Client: The target is a YggL family protein from Betaproteobacteria: MPLPANKQRSRRQRKKMHIGEFQELGFEYEVTPAAELAPQEQEVLMEKFLEEIILPRGLMLGGWLNDGFVSAFPRGSATEEDRQAVEAWLKAHVNGAQVKLSALKDAWYVED
The starting antibody Fv is: VH: QVQLQESGPGLVKPSETLSLTCTVSGFTSKLVFYHWVRQAPGKGLEWLGVINLEGDAAYNTPFTSRLTISVDTSKNQFSLKLSSVTAADTAVYYCARYKMRAADHWGQGTLVTVSS VL: EIVLTQSPDFQSVTPKEKVTITCRASQSVLNSLHWYQQKPDQSPKLLIKHASTLASGIPSRFSGSGSGTDFTLTINSLEAEDAATYYCQQSLRFPVTFGQGTKLEIK

Predicted starting complex, target first:
């Protein structure tokens, strides 16, 4: 679904809906490890990912270690700096991984 | 084991504020988040919002003007306040613990009826 | 928001049969799709997390599969105690959303 039109909405409504000047951005990542990780290994890395980079940056993660969506929490946008930091962390901690990230995109509404 | 229990008045008058508390027992971690979910009689589940132990909260869009979620870590309690209630807010209210974004523990639920 | 559409809304089933419930997301939720069981007058209970991982204490007759937009909950040999309403839930993005539910009854 595209972003809702905001022509008729007040500033308060736009803020409430996260549209217009209140749009919030996030990004997707995809990680392909060089070798398959055991399930417990994935959980350990996932906890480190959350504790070391995601939560300290005021971010929130949907998904899992190999595929996820990163957005700001409780509000705001992930930044290009956040994208780069997440990419660097994944490359450093997932041995031999291929890492792909999306451009910044809307965190609340579907559309490209 | 982790247990959650909702408490609060079962009857609230229209236009007043619905106030509930969730008491959590057991282990607490910064990796877990506490959510409020409600279910109107005969209906499905509706997510209301989430709070972390630092007091940061996010709310489902329809509720952002009426809903406040708060935490008191000294009492292991999370609270919900929903202002300006109507009959449409009549529901069973659940608190739930989410670990890794799945709700692995739920309170028993408390019915709140909005009626004159 | 991400809409989750379950099929069927209701199903009357015979014990010992295989039951399949589907959940379709309006956009990819990757593997951030979870299944809950809710018996009458009870709280929801987590069955499957992250599309296919069985939650603690859940019988092995339950399984989940899928990724992206299409997900399936399977009960391989239905037991009478499995009569309940089943919900899928996505947690990839806010707002957190649930499917409308699938009610299973025993014939």
């Amino acid at each position: 679904m595209p972003l809702p039109a905001n022509k008729q909405r007040s500033r308060r409504q736009r803020k409430k809906m996260h549209i217009g000047e209140f749009q919030e951005l996030g990004f997707e990542y995809e990680v392909t490890p060089a070798a398959e990780l055991a399930p417990q290994e994935q959980e350990v890395l996932m906890e480190k990912f959350l504790e070391e980079i995601i939560l300290p940056r005021g971010l929130m993660l949907g998904g899992w270690l190999n595929d996820g969506f990163v957005s700001a929490f409780p509000r705001g946008s992930a930044t290009e700096e956040d994208r780069q930091a997440v990419e660097a962390w994944l490359k450093a901690h997932v041995n031999g991984a291929q890492v792909k990230l999306s451009a910044l995109k809307d965190a609340w509404y579907v559309e490209d | 084991q982790v247990q959650l229990q909702e408490s609060g008045p079962g009857l609230v008058k229209p236009s007043e504020t619905l106030s509930l508390t969730c008491t959590v027992s057991g282990f607490t971690s910064k990796l877990v988040f506490y959510h409020w979910v409600r279910q109107a009689p005969g209906k499905g589940l509706e997510w209301l919002g989430v709070i972390n132990l630092e007091g940061d909260a996010a709310y489902n869009t329809p509720f952002t003007s009426r809903l406040t979620i708060s935490v008191d870590t000294s009492k292991n309690q999370f609270s919900l306040k929903l202002s300006s209630v109507t009959a449409a807010d009549t529901a069973v209210y659940y608190c739930a613990r989410y670990k890794m974004r799945a709700a692995d523990h739920w309170g028993q639920g408390t019915l709140v009826t909005v009626s004159s | 928001e991400i809409v989750l559409t379950q099929s069927p809304d209701f199903q009357s089933v015979t014990p010992k049969e295989k039951v399949t419930i589907t959940c379709r997301a309006s956009q990819s939720v990757l593997n951030s799709l979870h299944w809950y069981q809710q018996k009458p007058d009870q709280s929801p209970k987590l069955l499957i997390k992250h599309a296919s991982t069985l939650a603690s204490g859940i019988p092995s007759r339950f399984s989940g599969s899928g990724s992206g937009t299409d997900f399936t909950l399977t009960i391989n040999s239905l037991e009478a105690e499995d009569a309940a309403t089943y919900y899928c839930q996505q947690s990839l993005r806010f707002p957190v959303t649930f499917g409308q539910g699938t009610k299973l009854e025993i014939k």

Consultant: All structures and binding outcomes here are computed predictions, not laboratory measurements.

Client: I number each chain sequentially, with H: for heavy, L: for light and no prefix for the target. Would L to F at position L:30, with F to R at L:94, raise or lower predicted binding?

Consultant: Raise it, most likely, so both swaps carry forward. The larger L:F30 keeps the leucine's contacts with D67 and G68 and also reaches E28. L:R94 stays against M60 and W108, trading F73 packing for hydrogen bonds to S71 and the backbone of A72 and P74. H:M100 loses L50. Neither swap can be credited alone.

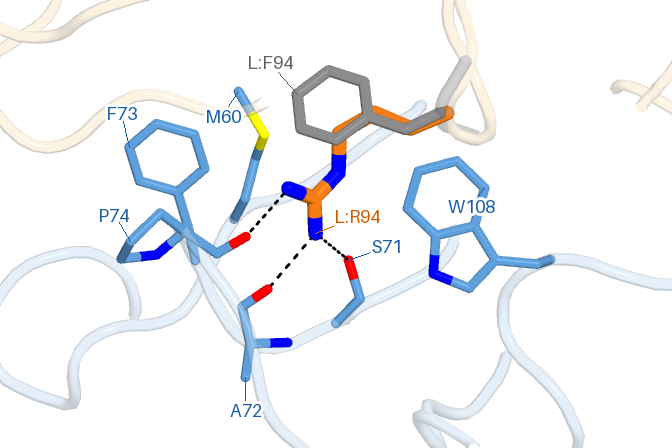
F to R at L:94 near M60, S71, F73 and W108, with the old side chain gray, the new orange and target residues blue. Dashes in these pictures mark polar contacts in a single prediction; the text follows the consensus of the predictions, so the two can differ.

Client: Before I order R to S at position L:93 with R to Q at L:94, do they hurt binding?

Consultant: Yes, predicted binding suffers against the best design so far. L:R93 lies against F69 and hydrogen-bonds to the D106 backbone, whereas serine only grazes A107. L:Q94 retains M60 but loses W108 and the hydrogen bonds, and H:F33 leaves M60. The shorter side chains probably lack reach.

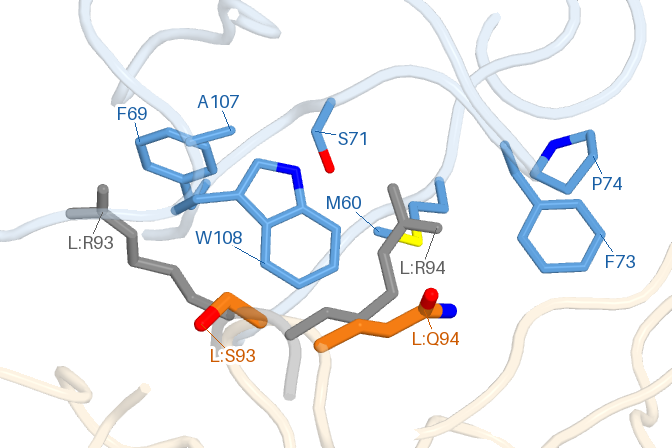
R to S at L:93 and R to Q at L:94, with M60, F69, A107 and W108.

Client: Sort L to Y at position H:31, with H to W at L:50: stronger, weaker or no change?

Consultant: Much weaker, as modelled. H:L31 rests on the helical residues E47, L50 and E51, and L:H50 on W64. Bigger rings might crowd either site, but the variant has no reliable placement to show this.

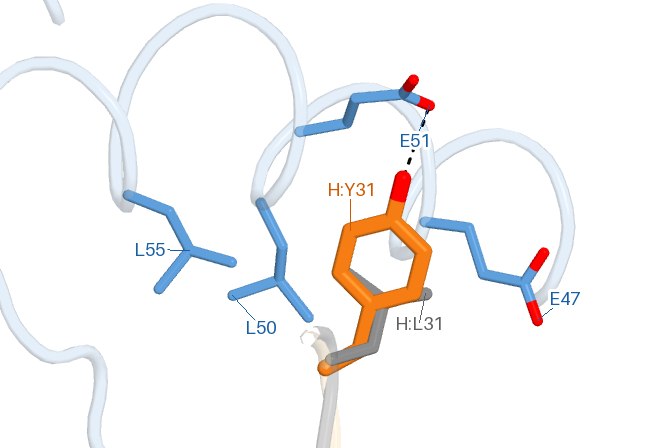
L to Y at H:31, with E47, L50, E51 and L55.

Client: With A to F at position H:57 and K to R at L:49, is binding tightened or loosened?

Consultant: Greatly loosened, by the look of the prediction. H:A57 only brushes P74 and R75, as framework residue L:K49 does E43. Such marginal contacts don't explain the drop, and the new arrangement is uncertain.

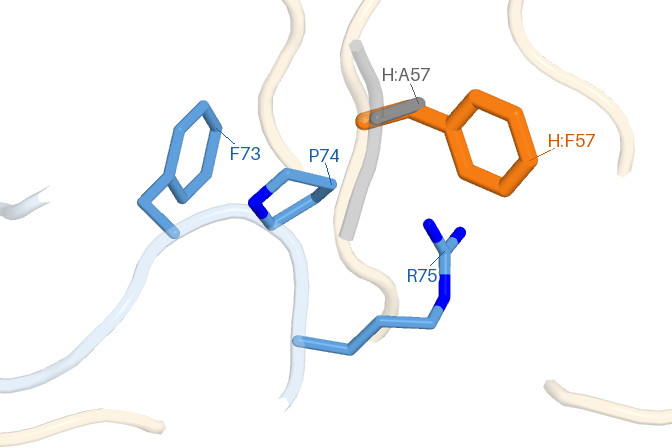
A to F at H:57, with F73, P74 and R75.

Client: Hypothetically, would L to N at position H:31 and N to E at H:52 make binding worse or better?

Consultant: Far worse, in a prediction that settles on no trustworthy pose. Asparagine may be too polar to replace leucine against L50, while glutamate brings a charge where H:N52 meets the F73 ring. Either could be responsible.

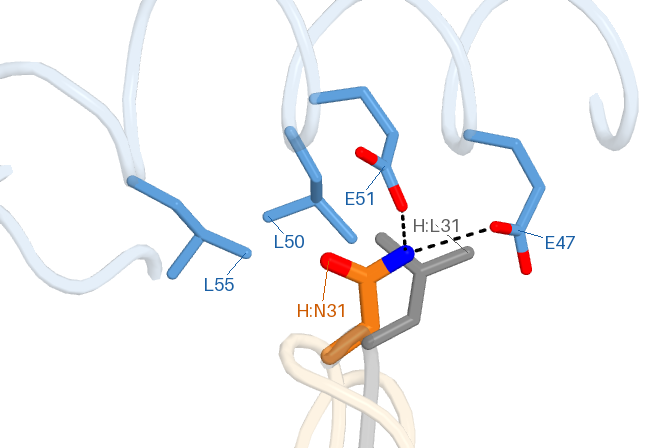
L to N at H:31, with E47, L50, E51 and L55.

Client: Would F to I at position L:30, with R to Y at L:93, be expected to raise or lower binding?

Consultant: Lower it sharply, the prediction suggests. The step removes the ring lying across E28, D67 and G68, and the arginine bonded to the D106 backbone. Branched isoleucine and rigid tyrosine may fit poorly, though their contacts cannot be confidently assigned.

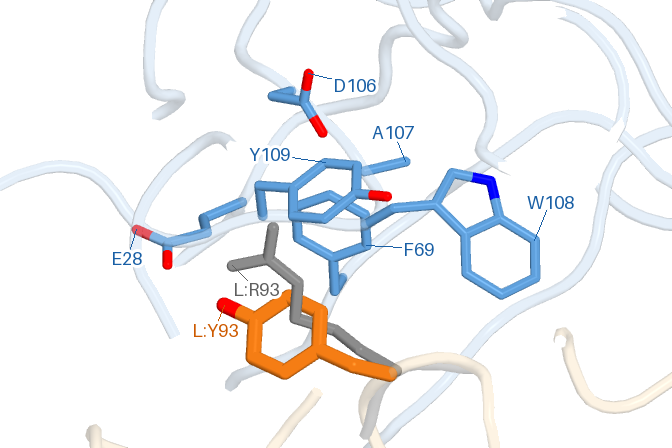
R to Y at L:93, laid onto the earlier design's pose, with F69, D106 and A107.

Client: Before I order L to Y at position H:31 and F to Y at H:33, do they hurt?

Consultant: Yes, computed binding suffers. H:Y31 keeps the leucine's contacts, adds L55 and hydrogen-bonds to E51. However, H:Y33 holds only M60, where phenylalanine also touches L55 and F73. A hydroxyl may be unwelcome in that hydrophobic patch, outweighing any gain nearby.

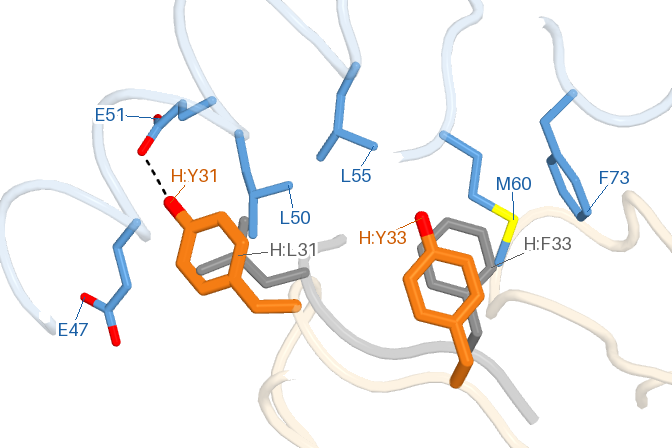
L to Y at H:31 and F to Y at H:33, with E51, L55, M60 and F73.

Client: Which bin takes S to R at position L:32 with R to L at L:94: stronger, weaker or unchanged?

Consultant: Much weaker in prediction, with no dependable pose. Little L:S32 hydrogen-bonds to the G63 backbone, where arginine may not fit. Leucine's side chain also cannot make the hydrogen bonds of L:R94.

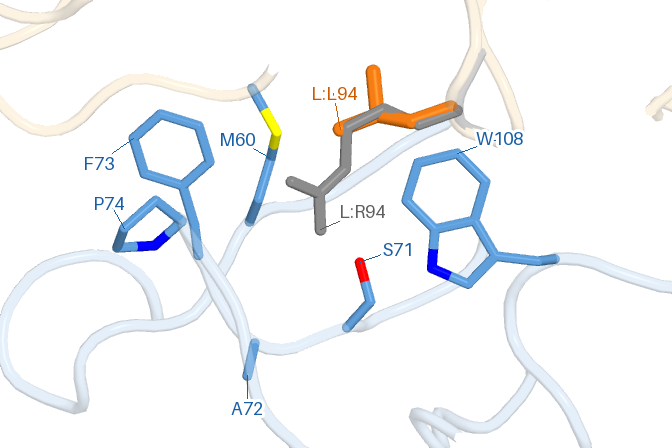
R to L at L:94, laid onto the earlier design's pose, with M60, S71 and W108.

Client: Do R to Q at position H:101 and R to F at L:94 tighten or loosen binding?

Consultant: They tighten it greatly, as modelled, giving the best design so far. H:R101 bonds to the L61 backbone; glutamine instead lies along G62 and G63 and bonds to the G63 backbone. Glycines leave their backbone accessible, which plausibly suits an amide. The restored L:F94 gives up hydrogen bonds but sits among hydrophobic M60, F73 and W108, and H:M100 regains L50. Both swaps stay, their separate contributions unknown.

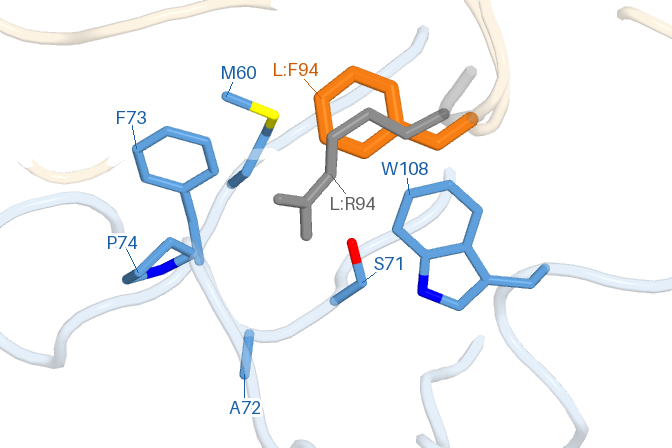
R to F at L:94, with M60, F73 and W108.

Client: Would R to L at position L:93 and F to V at L:94 make a worse or better binder?

Consultant: A far worse one, by prediction. L:L93 touches F69 and A107 but forfeits the D106 bond. L:V94 keeps only M60, apparently too small to span F73 and W108. H:A58 also loses F73, and a new salt bridge from H:K99 to E47 does not rescue the design.

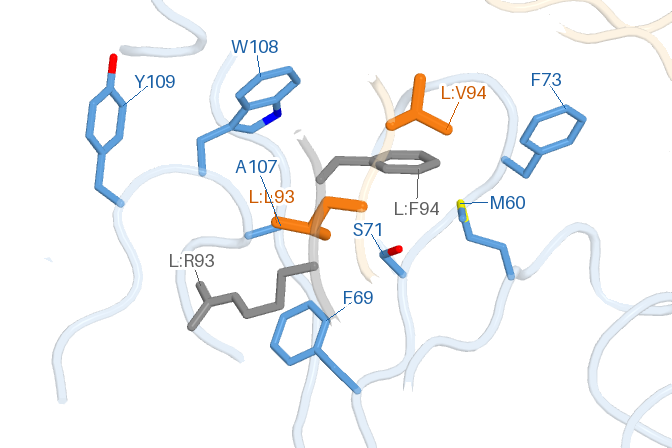
R to L at L:93 and F to V at L:94, with M60, F69, F73 and W108.

Client: Would Q to M at position H:101, with F to L at L:30, raise or lower expected binding?

Consultant: Lower it, most likely. Methionine lies against L61 and G62 but lacks the amide to bond with G63. L:L30 keeps D67 and G68 while losing E28. Either loss may matter, as may a vanished backbone bond between L:E1 and M1.

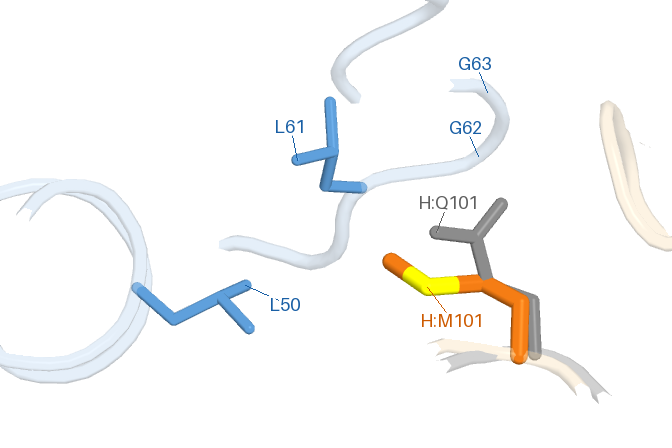
Q to M at H:101, with L61, G62 and G63.

Client: Before Q to R at position H:101 and R to S at L:93 go on the order sheet, do they hurt?

Consultant: Yes, predicted binding suffers badly, and the pose becomes uncertain. The outgoing residues bond to the backbone at G63 and D106 respectively, so the step probably removes useful anchors.

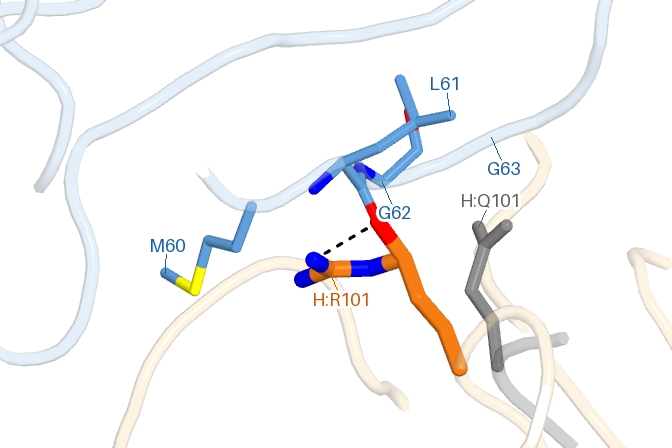
Q to R at H:101, with M60, L61, G62 and G63.

Client: Sort D to V at position H:56 with Q to A at H:101: stronger, weaker or no change?

Consultant: Weaker, as computed. Valine meets F73 and P74 as aspartate does, but H:A101 makes no lasting contact, leaving the G63 bond unmade. H:V50, H:N52 and H:A58 also come away from F73. Gains elsewhere, including L:F30 against F69, apparently cannot compensate.

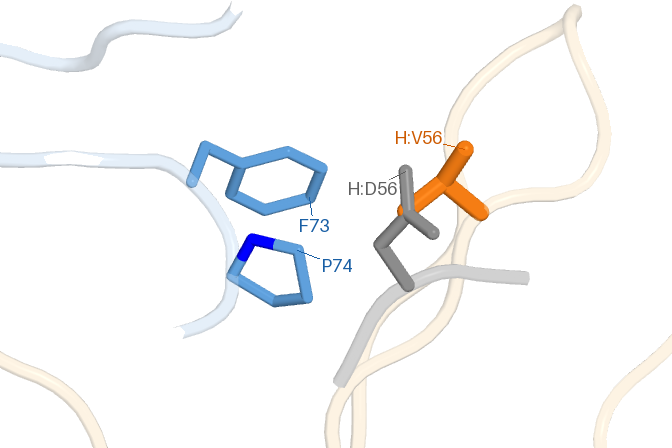
D to V at H:56, with F73 and P74.

Client: With L to R at position H:31 and N to W at L:31, is binding tightened or loosened?

Consultant: Greatly loosened, in prediction. Arginine might seem suited to E47 and E51, but it replaces a leucine that also covers L50. Tryptophan adds bulk where L:N31 just skims W64. Without a reliable pose, the cause stays open.

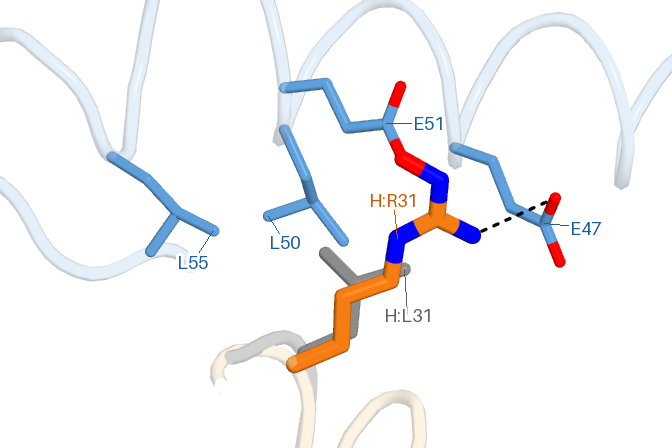
L to R at H:31, with E47, L50 and E51.

Client: Hypothetically, would N to K at position L:31 and S to T at L:91 make binding worse or better?

Consultant: Better, as modelled, and both swaps carry forward. The faint contact at L:31 moves from W64 to D67, while L:T91, like serine, hardly touches G62 and G63. Lysine may benefit from the nearby negative charge, but the contacts don't really explain the gain.

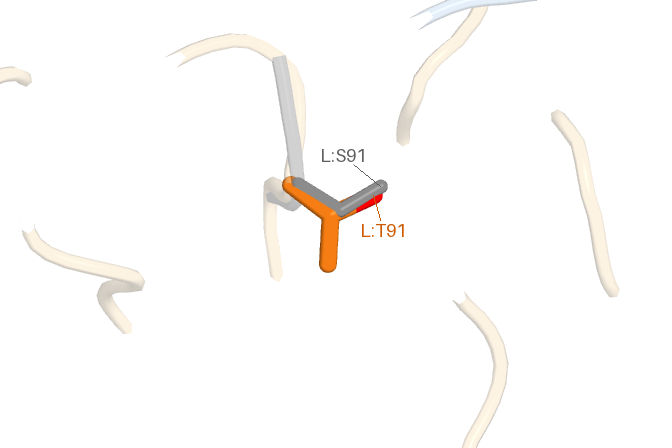
S to T at L:91, with no target residue close enough to draw.

Client: Would N to M at position H:52, with L to F at L:92, raise or lower predicted binding?

Consultant: Lower it a great deal. H:M52 still meets F73, and L:F92 adds G62 to the leucine's G68 and F69, but H:Q101 loses its packing against G63. The ring may crowd that glycine stretch, although so small a contact change hardly explains the fall.

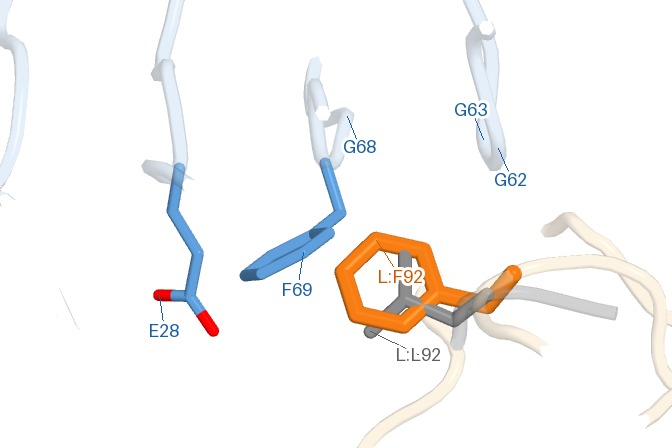
L to F at L:92, with G62, G63, G68 and F69.

Client: Before I order L to H at position H:31 with A to F at H:57, do they hurt?

Consultant: Yes, modelled binding suffers heavily. Histidine keeps E51 and picks up L55 but loses E47 and L50, suggesting a poorer fit along the helix. H:F57 remains, like alanine, at the fringe of F73 and P74, while H:N52 loses F73.

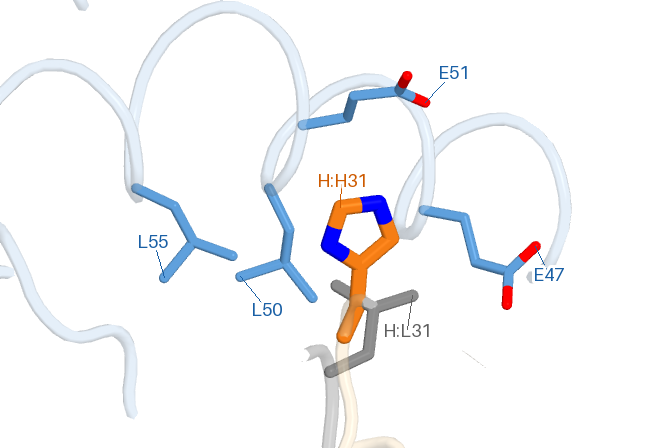
L to H at H:31, with E47, L50, E51 and L55.

Client: Which design ranks best overall?

Consultant: The one carrying H:Q101, L:F30, L:K31 and L:T91, predicted to bind far better than the start, with a confidently modelled interface: VH: QVQLQESGPGLVKPSETLSLTCTVSGFTSKLVFYHWVRQAPGKGLEWLGVINLEGDAAYNTPFTSRLTISVDTSKNQFSLKLSSVTAADTAVYYCARYKMQAADHWGQGTLVTVSS VL: EIVLTQSPDFQSVTPKEKVTITCRASQSVFKSLHWYQQKPDQSPKLLIKHASTLASGIPSRFSGSGSGTDFTLTINSLEAEDAATYYCQQTLRFPVTFGQGTKLEIK

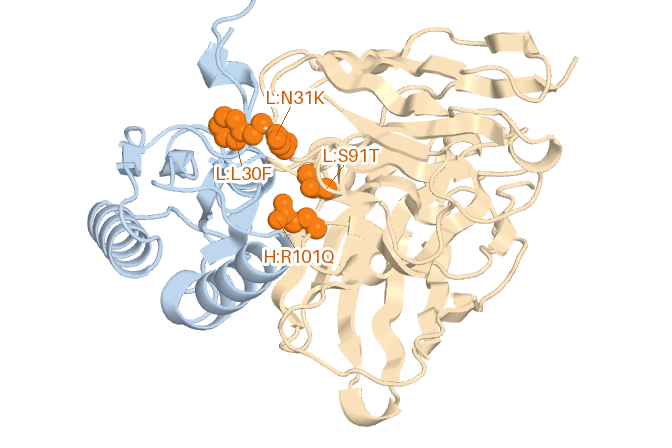
The whole final complex, target pale blue and binder pale orange, with side chains that differ from the start as orange spheres.

Client: What does this target want from a binder?

Consultant: The predictions favor aromatic rings at L:94, against F73 and W108, and at L:30, across E28, D67 and G68. They favor hydrogen bonds to the target's backbone, from H:Q101 and L:S32 to G63 and from L:R93 to D106. Hydrophobic H:L31 and H:M100 cover the helix around L50, H:F33 meets M60, and L:L92 meets F69, while modest side chains at H:50, H:52, H:56 and H:58 surround F73.

They disfavor replacing H:L31 or L:R93, shrinking L:F94, removing the H:Q101 amide, and adding bulk at H:57, L:32, L:50 or L:92. Because the swaps come in pairs, each single-position preference remains an inference.